# Editing a nanobody against a Pasteurellaceae phage integrase

Target, the N-terminal region of the integrase: MRDLVYSVSVLCKHNKDGSFGTAAERHKSLKSAMQAISDAGYGIRDVKQLKGKHIRFLVEKWKSDPNLSIGTIKNRMSHLRWLAERIGNPRIVERSNSSYAIKNRKYVDNIPIKLKTSLWSV

Starting nanobody: QVQLVESGGGLVQAGGSLRLSCAASGRSLFLFNIGWFRQAPGKEREIVGAINSLFGTTYYADSVRGRVTISRDYAQNTVYLQMNSLKPEDTAVYYCAAILAGNARNFLNQESYDYWGQGTQVTVSS

The site includes two helical stretches of the target, around Ala40 and from Arg56 to Ser64, and a loop carrying Trp120. Initially, the binder's CDR1 touches both stretches, CDR2 meets the second and the loop, and CDR3 meets the first and the loop.

All structures and outcomes are computed, not measured, with each effect drawn from a comparison of predicted interfaces. Numbering is sequential along each chain rather than by an antibody scheme, and edited residues always belong to the binder.

## Ile51 to Tyr

Changing Ile51 to Tyr in CDR2 gives a mutant that underperforms the starting design in silico. Ile51 only grazes target Trp120, and the mutant has no reliable pose, so contacts do not explain the loss.

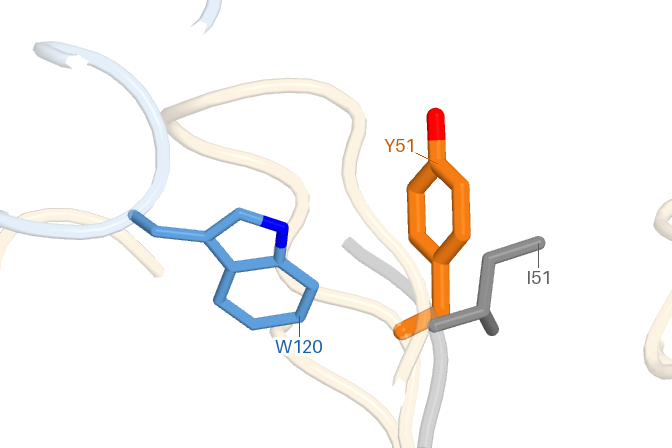
Ile51 to Tyr near target Trp120, overlaid on the earlier pose, with the old side chain gray, the new one orange and target residues blue. Each close-up shows one of several predicted models, with close polar atoms joined by dashes; some don't hold up in repeat predictions, and the text doesn't count them.

## Phe30 to Gln and Thr57 to Tyr

Together, Phe30 to Gln in CDR1 and Thr57 to Tyr in CDR2 underperform the start. Phe30 rests against target Lys61, while Thr57 brushes target Lys116 and Trp120. The mutant cannot be placed with confidence, and either lost packing or added bulk could be responsible.

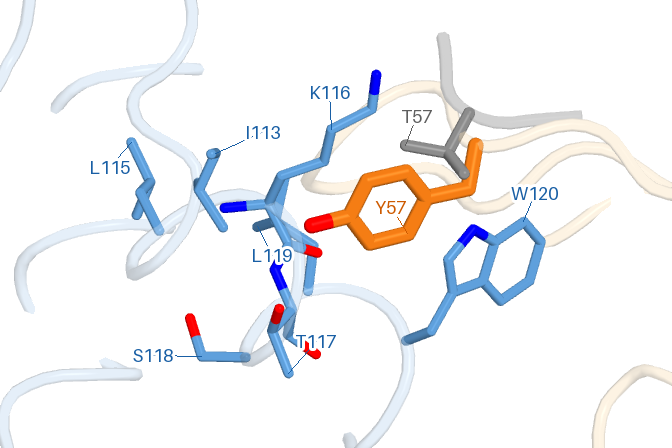
Thr57 to Tyr on the earlier pose, beside target Ile113 and Leu115 through Trp120.

## Phe30 to Arg and Gly102 to Ser

The mutant pairing Phe30 to Arg with Gly102 to Ser in CDR3 also underperforms, and its pose is uncertain. Originally, Gly102 forms a backbone-to-backbone hydrogen bond with target Ala40. Serine might disturb that bond, or arginine might be repelled by target Lys61.

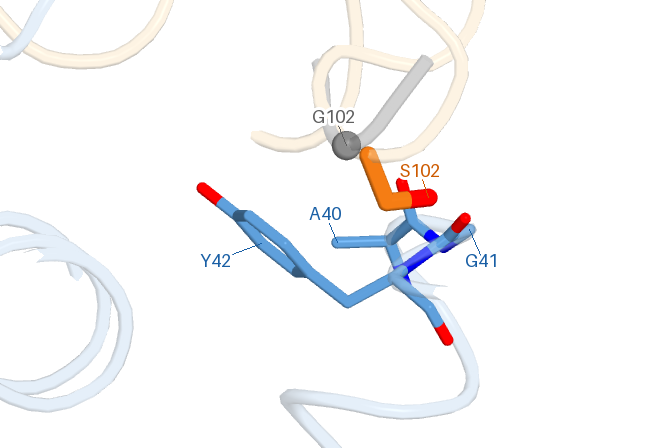
Gly102 to Ser on the earlier pose, near target Ala40, Gly41 and Tyr42.

## Thr58 to Asn and Gly102 to Thr

With Thr58 to Asn in CDR2 and Gly102 to Thr, the nanobody underperforms the start. No dependable pose emerges. Thr58 has no stable target contact, so suspicion falls on the hydrogen-bonded glycine, although the edits are not separated.

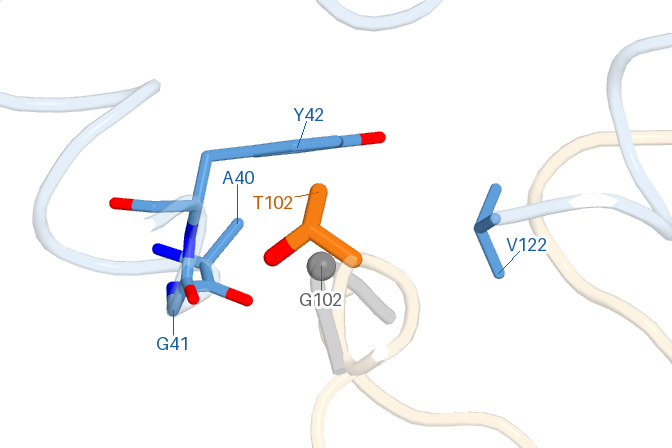
Gly102 to Thr on the earlier pose, near target Ala40, Gly41, Tyr42 and Val122.

## Leu31 to Tyr

Leu31 to Tyr in CDR1 outperforms the start in silico and becomes the best design so far. Tyrosine keeps leucine's contacts with target Asp39 and Ala40 and adds Ala36, Phe57 and Lys61. Binder Phe30 also gains target Phe57. The larger ring probably helps by bridging the two helical stretches.

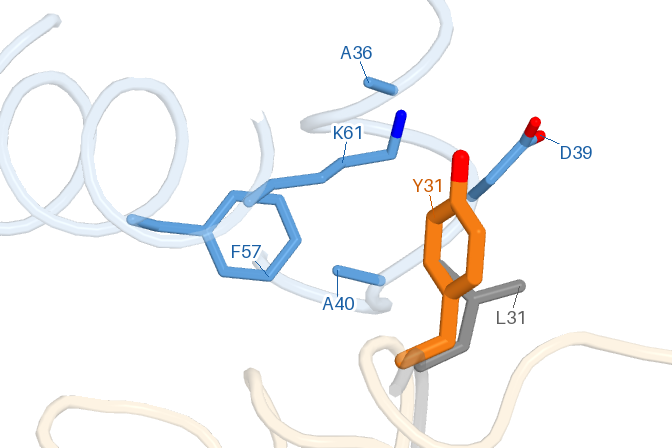
Leu31 to Tyr among target Ala36, Asp39, Ala40, Phe57 and Lys61.

## Gly102 to Gln

On its own, Gly102 to Gln underperforms the best design so far by a wide margin, leaving no credible pose. Glycine's small size and backbone freedom may permit the close approach to target Ala40, which would also fit the serine and threonine mutants.

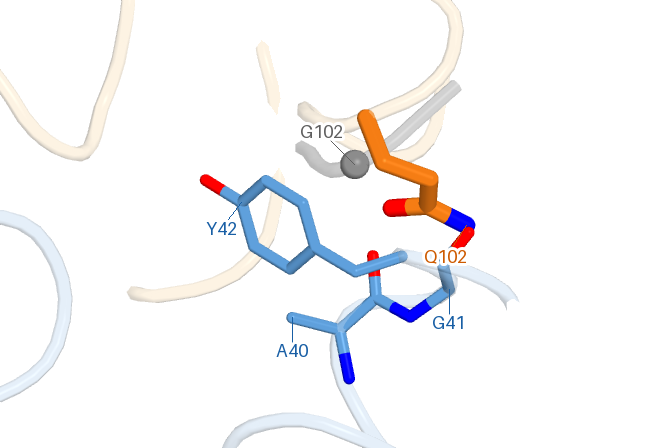
Gly102 to Gln on the earlier pose, beside target Ala40, Gly41 and Tyr42.

## Ala101 to Val

The CDR3 edit Ala101 to Val outperforms the best design so far and is carried forward with Tyr31. Alanine makes a backbone hydrogen bond with target Ala40, whereas valine packs against target Phe57. This hydrophobic contact appears to outweigh losses elsewhere: binder Tyr31, Phe55 and Tyr74 release target Ala36, Arg56 and Ser64, respectively.

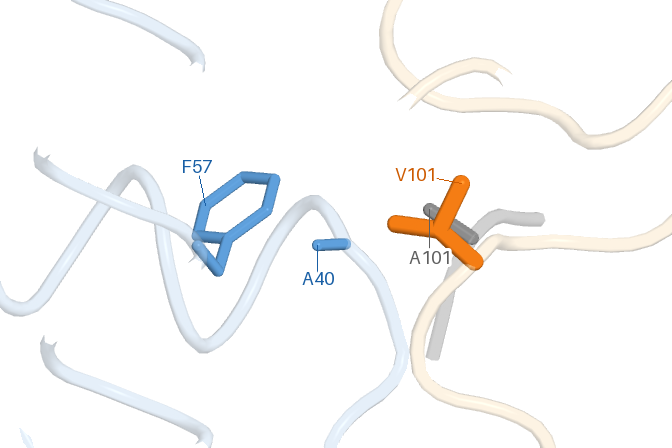
Ala101 to Val with target Ala40 and Phe57.

## Val101 to Pro and Phe107 to Leu

Combining Val101 to Pro with Phe107 to Leu in CDR3 underperforms heavily. Beforehand, Val101 contacts target Phe57 and Phe107 contacts target Trp120; afterward, the pose is unresolved. Proline may distort the loop, and leucine removes an aromatic contact, but this mutant cannot distinguish the two effects.

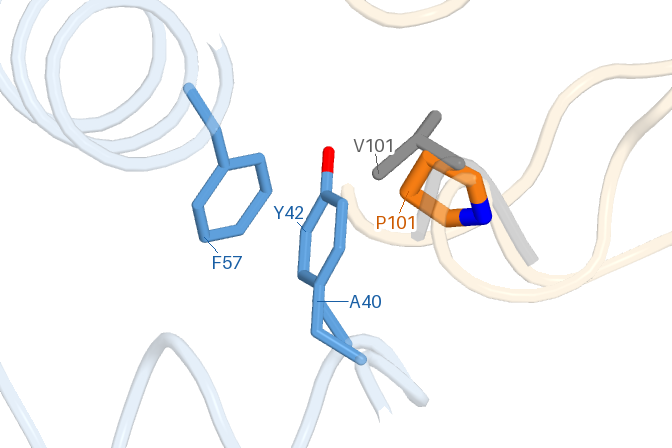
Val101 to Pro near target Ala40, Tyr42 and Phe57.

## Gly56 to Phe and Gly102 to Phe

The mutant carrying Gly56 to Phe in CDR2 and Gly102 to Phe greatly underperforms and cannot be reliably positioned. Gly56 has no persistent target contact to lose. A ring at position 102 plausibly obstructs the hydrogen bond to target Ala40, though either edit could contribute.

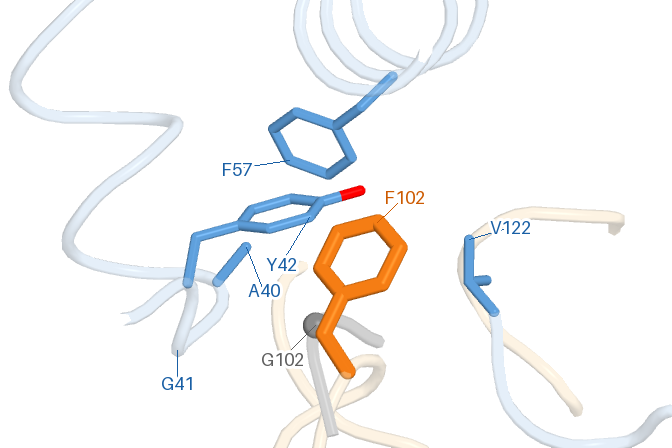
Gly102 to Phe amid target Ala40, Gly41, Tyr42, Phe57 and Val122.

## Tyr31 to Gly

Cutting Tyr31 to Gly makes the design underperform severely. The ring that lies against target Asp39, Ala40 and Phe57 is gone, and no convincing pose remains. Alongside the leucine comparison, this suggests that the position needs a large packing surface.

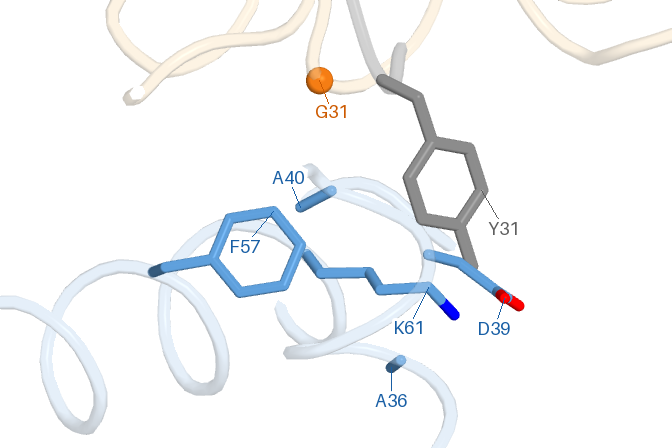
Tyr31 to Gly on the earlier pose, with target Ala36, Asp39, Ala40, Phe57 and Lys61.

## Phe30 to Leu and Asn103 to Gln

Phe30 to Leu, joined by Asn103 to Gln in CDR3, outperforms the best design so far, and both edits are kept. Leucine retains target Phe57 and Lys61 but gives up Glu60. Glutamine, like asparagine, only skims target Ala40 and Gly41, and now also Ser121. The pose shifts, and binder Phe55 regains target Arg56. Better seating may explain the gain, but neither edit can be credited alone.

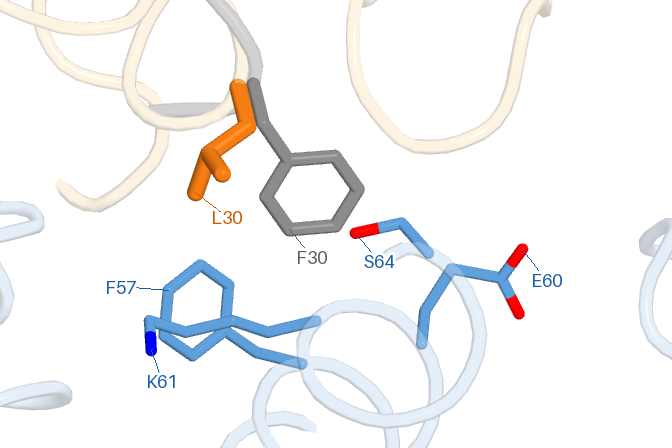
Phe30 to Leu beside target Phe57, Glu60, Lys61 and Ser64.

## Leu54 to Val and Phe55 to Tyr

The neighboring CDR2 edits Leu54 to Val and Phe55 to Tyr underperform sharply. Leu54 sits against target Phe57, Glu60 and Lys61, and Phe55 against target Arg56, Glu60 and Val122. The mutant lacks a trustworthy pose, perhaps because valine has less reach or the added hydroxyl is hard to bury.

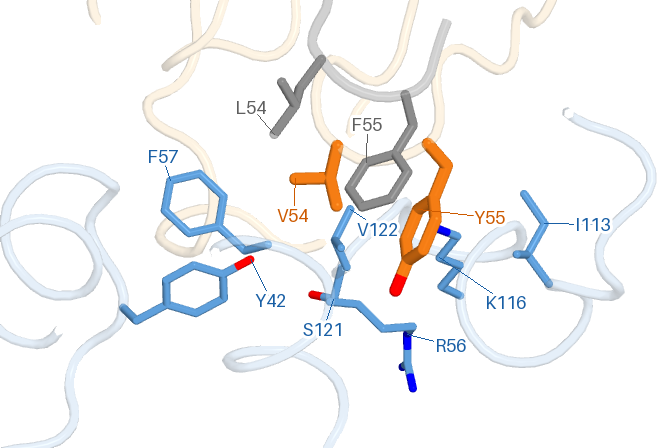
Leu54 to Val and Phe55 to Tyr on the earlier pose, with target residues including Arg56, Phe57 and Val122.

## Leu54 to Trp

Enlarging Leu54 to Trp also underperforms by a large margin, with no clear placement on the target. The indole may be too bulky for the space leucine fills beside target Phe57, Glu60 and Lys61.

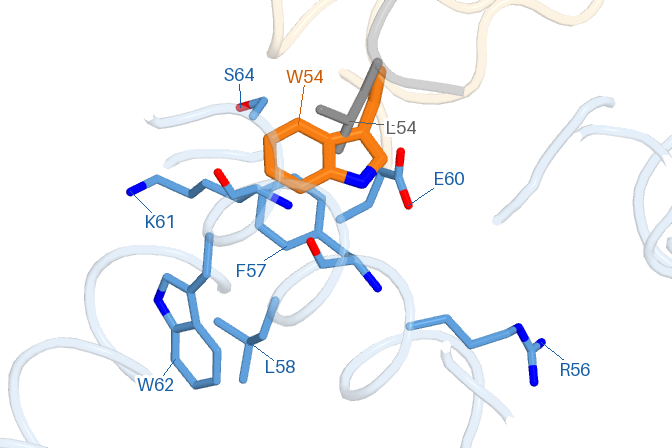
Leu54 to Trp on the earlier pose, near target residues including Phe57, Glu60 and Lys61.

## Phe107 to Leu

Alone, Phe107 to Leu performs about level with the best design so far and is not kept. Leucine loses the contact with target Trp120, the pose shifts, and binder Leu30 and Phe55 leave target Phe57 and Glu60, respectively. This tolerance points to proline as the likelier problem in the earlier pairing, although the background differs.

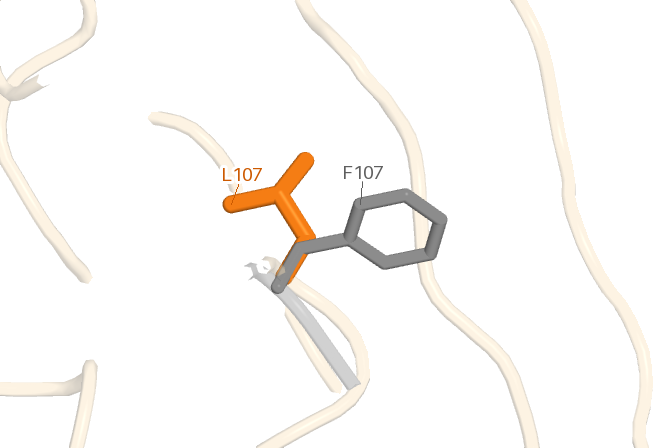
Phe107 to Leu, with the old binder laid onto the new pose and no target residue close enough to draw.

## Ser28 to Lys

With Ser28 to Lys in CDR1, the mutant outperforms the best design so far in silico and replaces it. Neither residue contacts the target steadily. Elsewhere, binder Thr57 gains target Leu115 while binder Leu30 loses target Phe57. These changes offer no clear explanation.

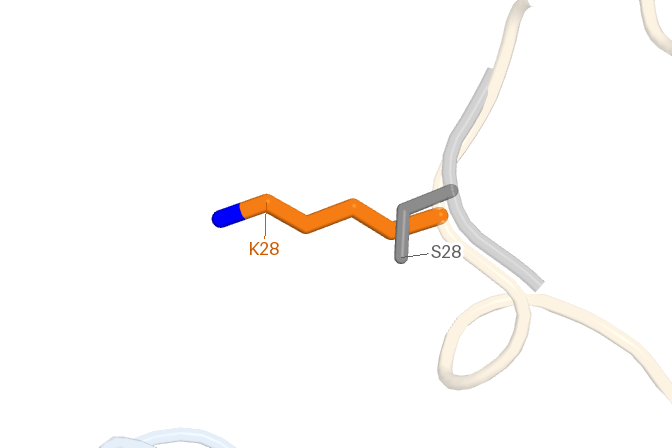
Ser28 to Lys, with no target residue near enough to show.

## Leu30 to Trp and Leu54 to Val

Leu30 to Trp combined with Leu54 to Val underperforms. Tryptophan keeps target Lys61 and adds Ser64 and Asp65, while valine keeps target Phe57 but trades Glu60 and Lys61 for Arg56. As the pose shifts, binder Val101 gains target Tyr42, but binder Phe55 and Thr57 lose target Glu60 and Trp120, respectively. The new contacts apparently fail to offset the disturbed CDR2 packing.

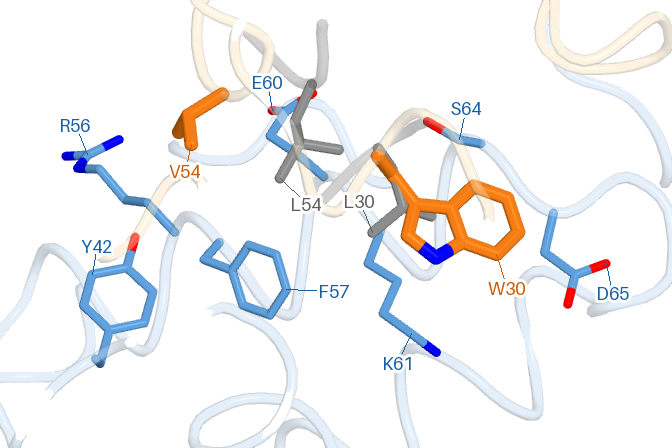
Leu30 to Trp and Leu54 to Val, with the old binder laid onto the new pose, near target residues including Arg56, Phe57, Lys61 and Asp65.

## The final design and what the target favors

The best design overall carries Ser28 to Lys, Phe30 to Leu, Leu31 to Tyr, Ala101 to Val and Asn103 to Gln. It far outperforms the start in silico, with a confidently predicted interface.

Final nanobody: QVQLVESGGGLVQAGGSLRLSCAASGRKLLYFNIGWFRQAPGKEREIVGAINSLFGTTYYADSVRGRVTISRDYAQNTVYLQMNSLKPEDTAVYYCAAILVGQARNFLNQESYDYWGQGTQVTVSS

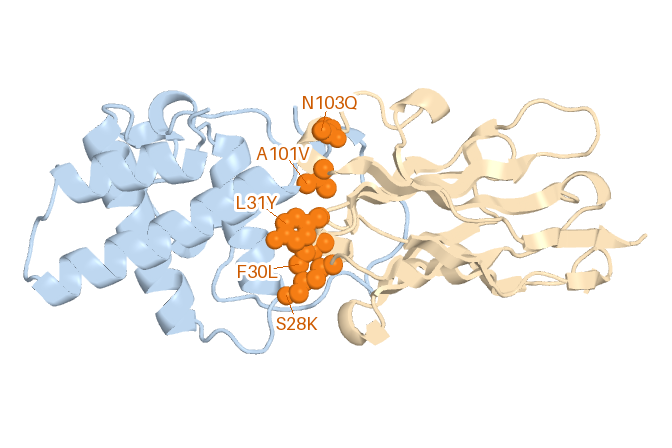
The final complex, with the target pale blue, the binder pale orange and side chains that differ from the start as orange spheres.

The predictions favor hydrophobic packing around target Phe57, supplied by a large aromatic at binder position 31, valine at 101 and leucine at 54. Beside them, binder Leu30 and Phe55 lie against target Lys61, Arg56 and Glu60. Binder Arg27 and Gly102 hydrogen-bond to the backbone of target Asp39 and Ala40, respectively. Binder Asn33, Ala50, Asn52, Thr57 and Phe107 surround target Trp120, though the ring at 107 appears dispensable. Lysine is favored at 28 without steady contact.

The predictions argue against adding a side chain at 102, stripping the ring from 31 or placing tryptophan at 54, and less strongly against tyrosine at 51. Proline at 101, valine at 54 and tyrosine at 55 are also suspect, but only on evidence from paired edits.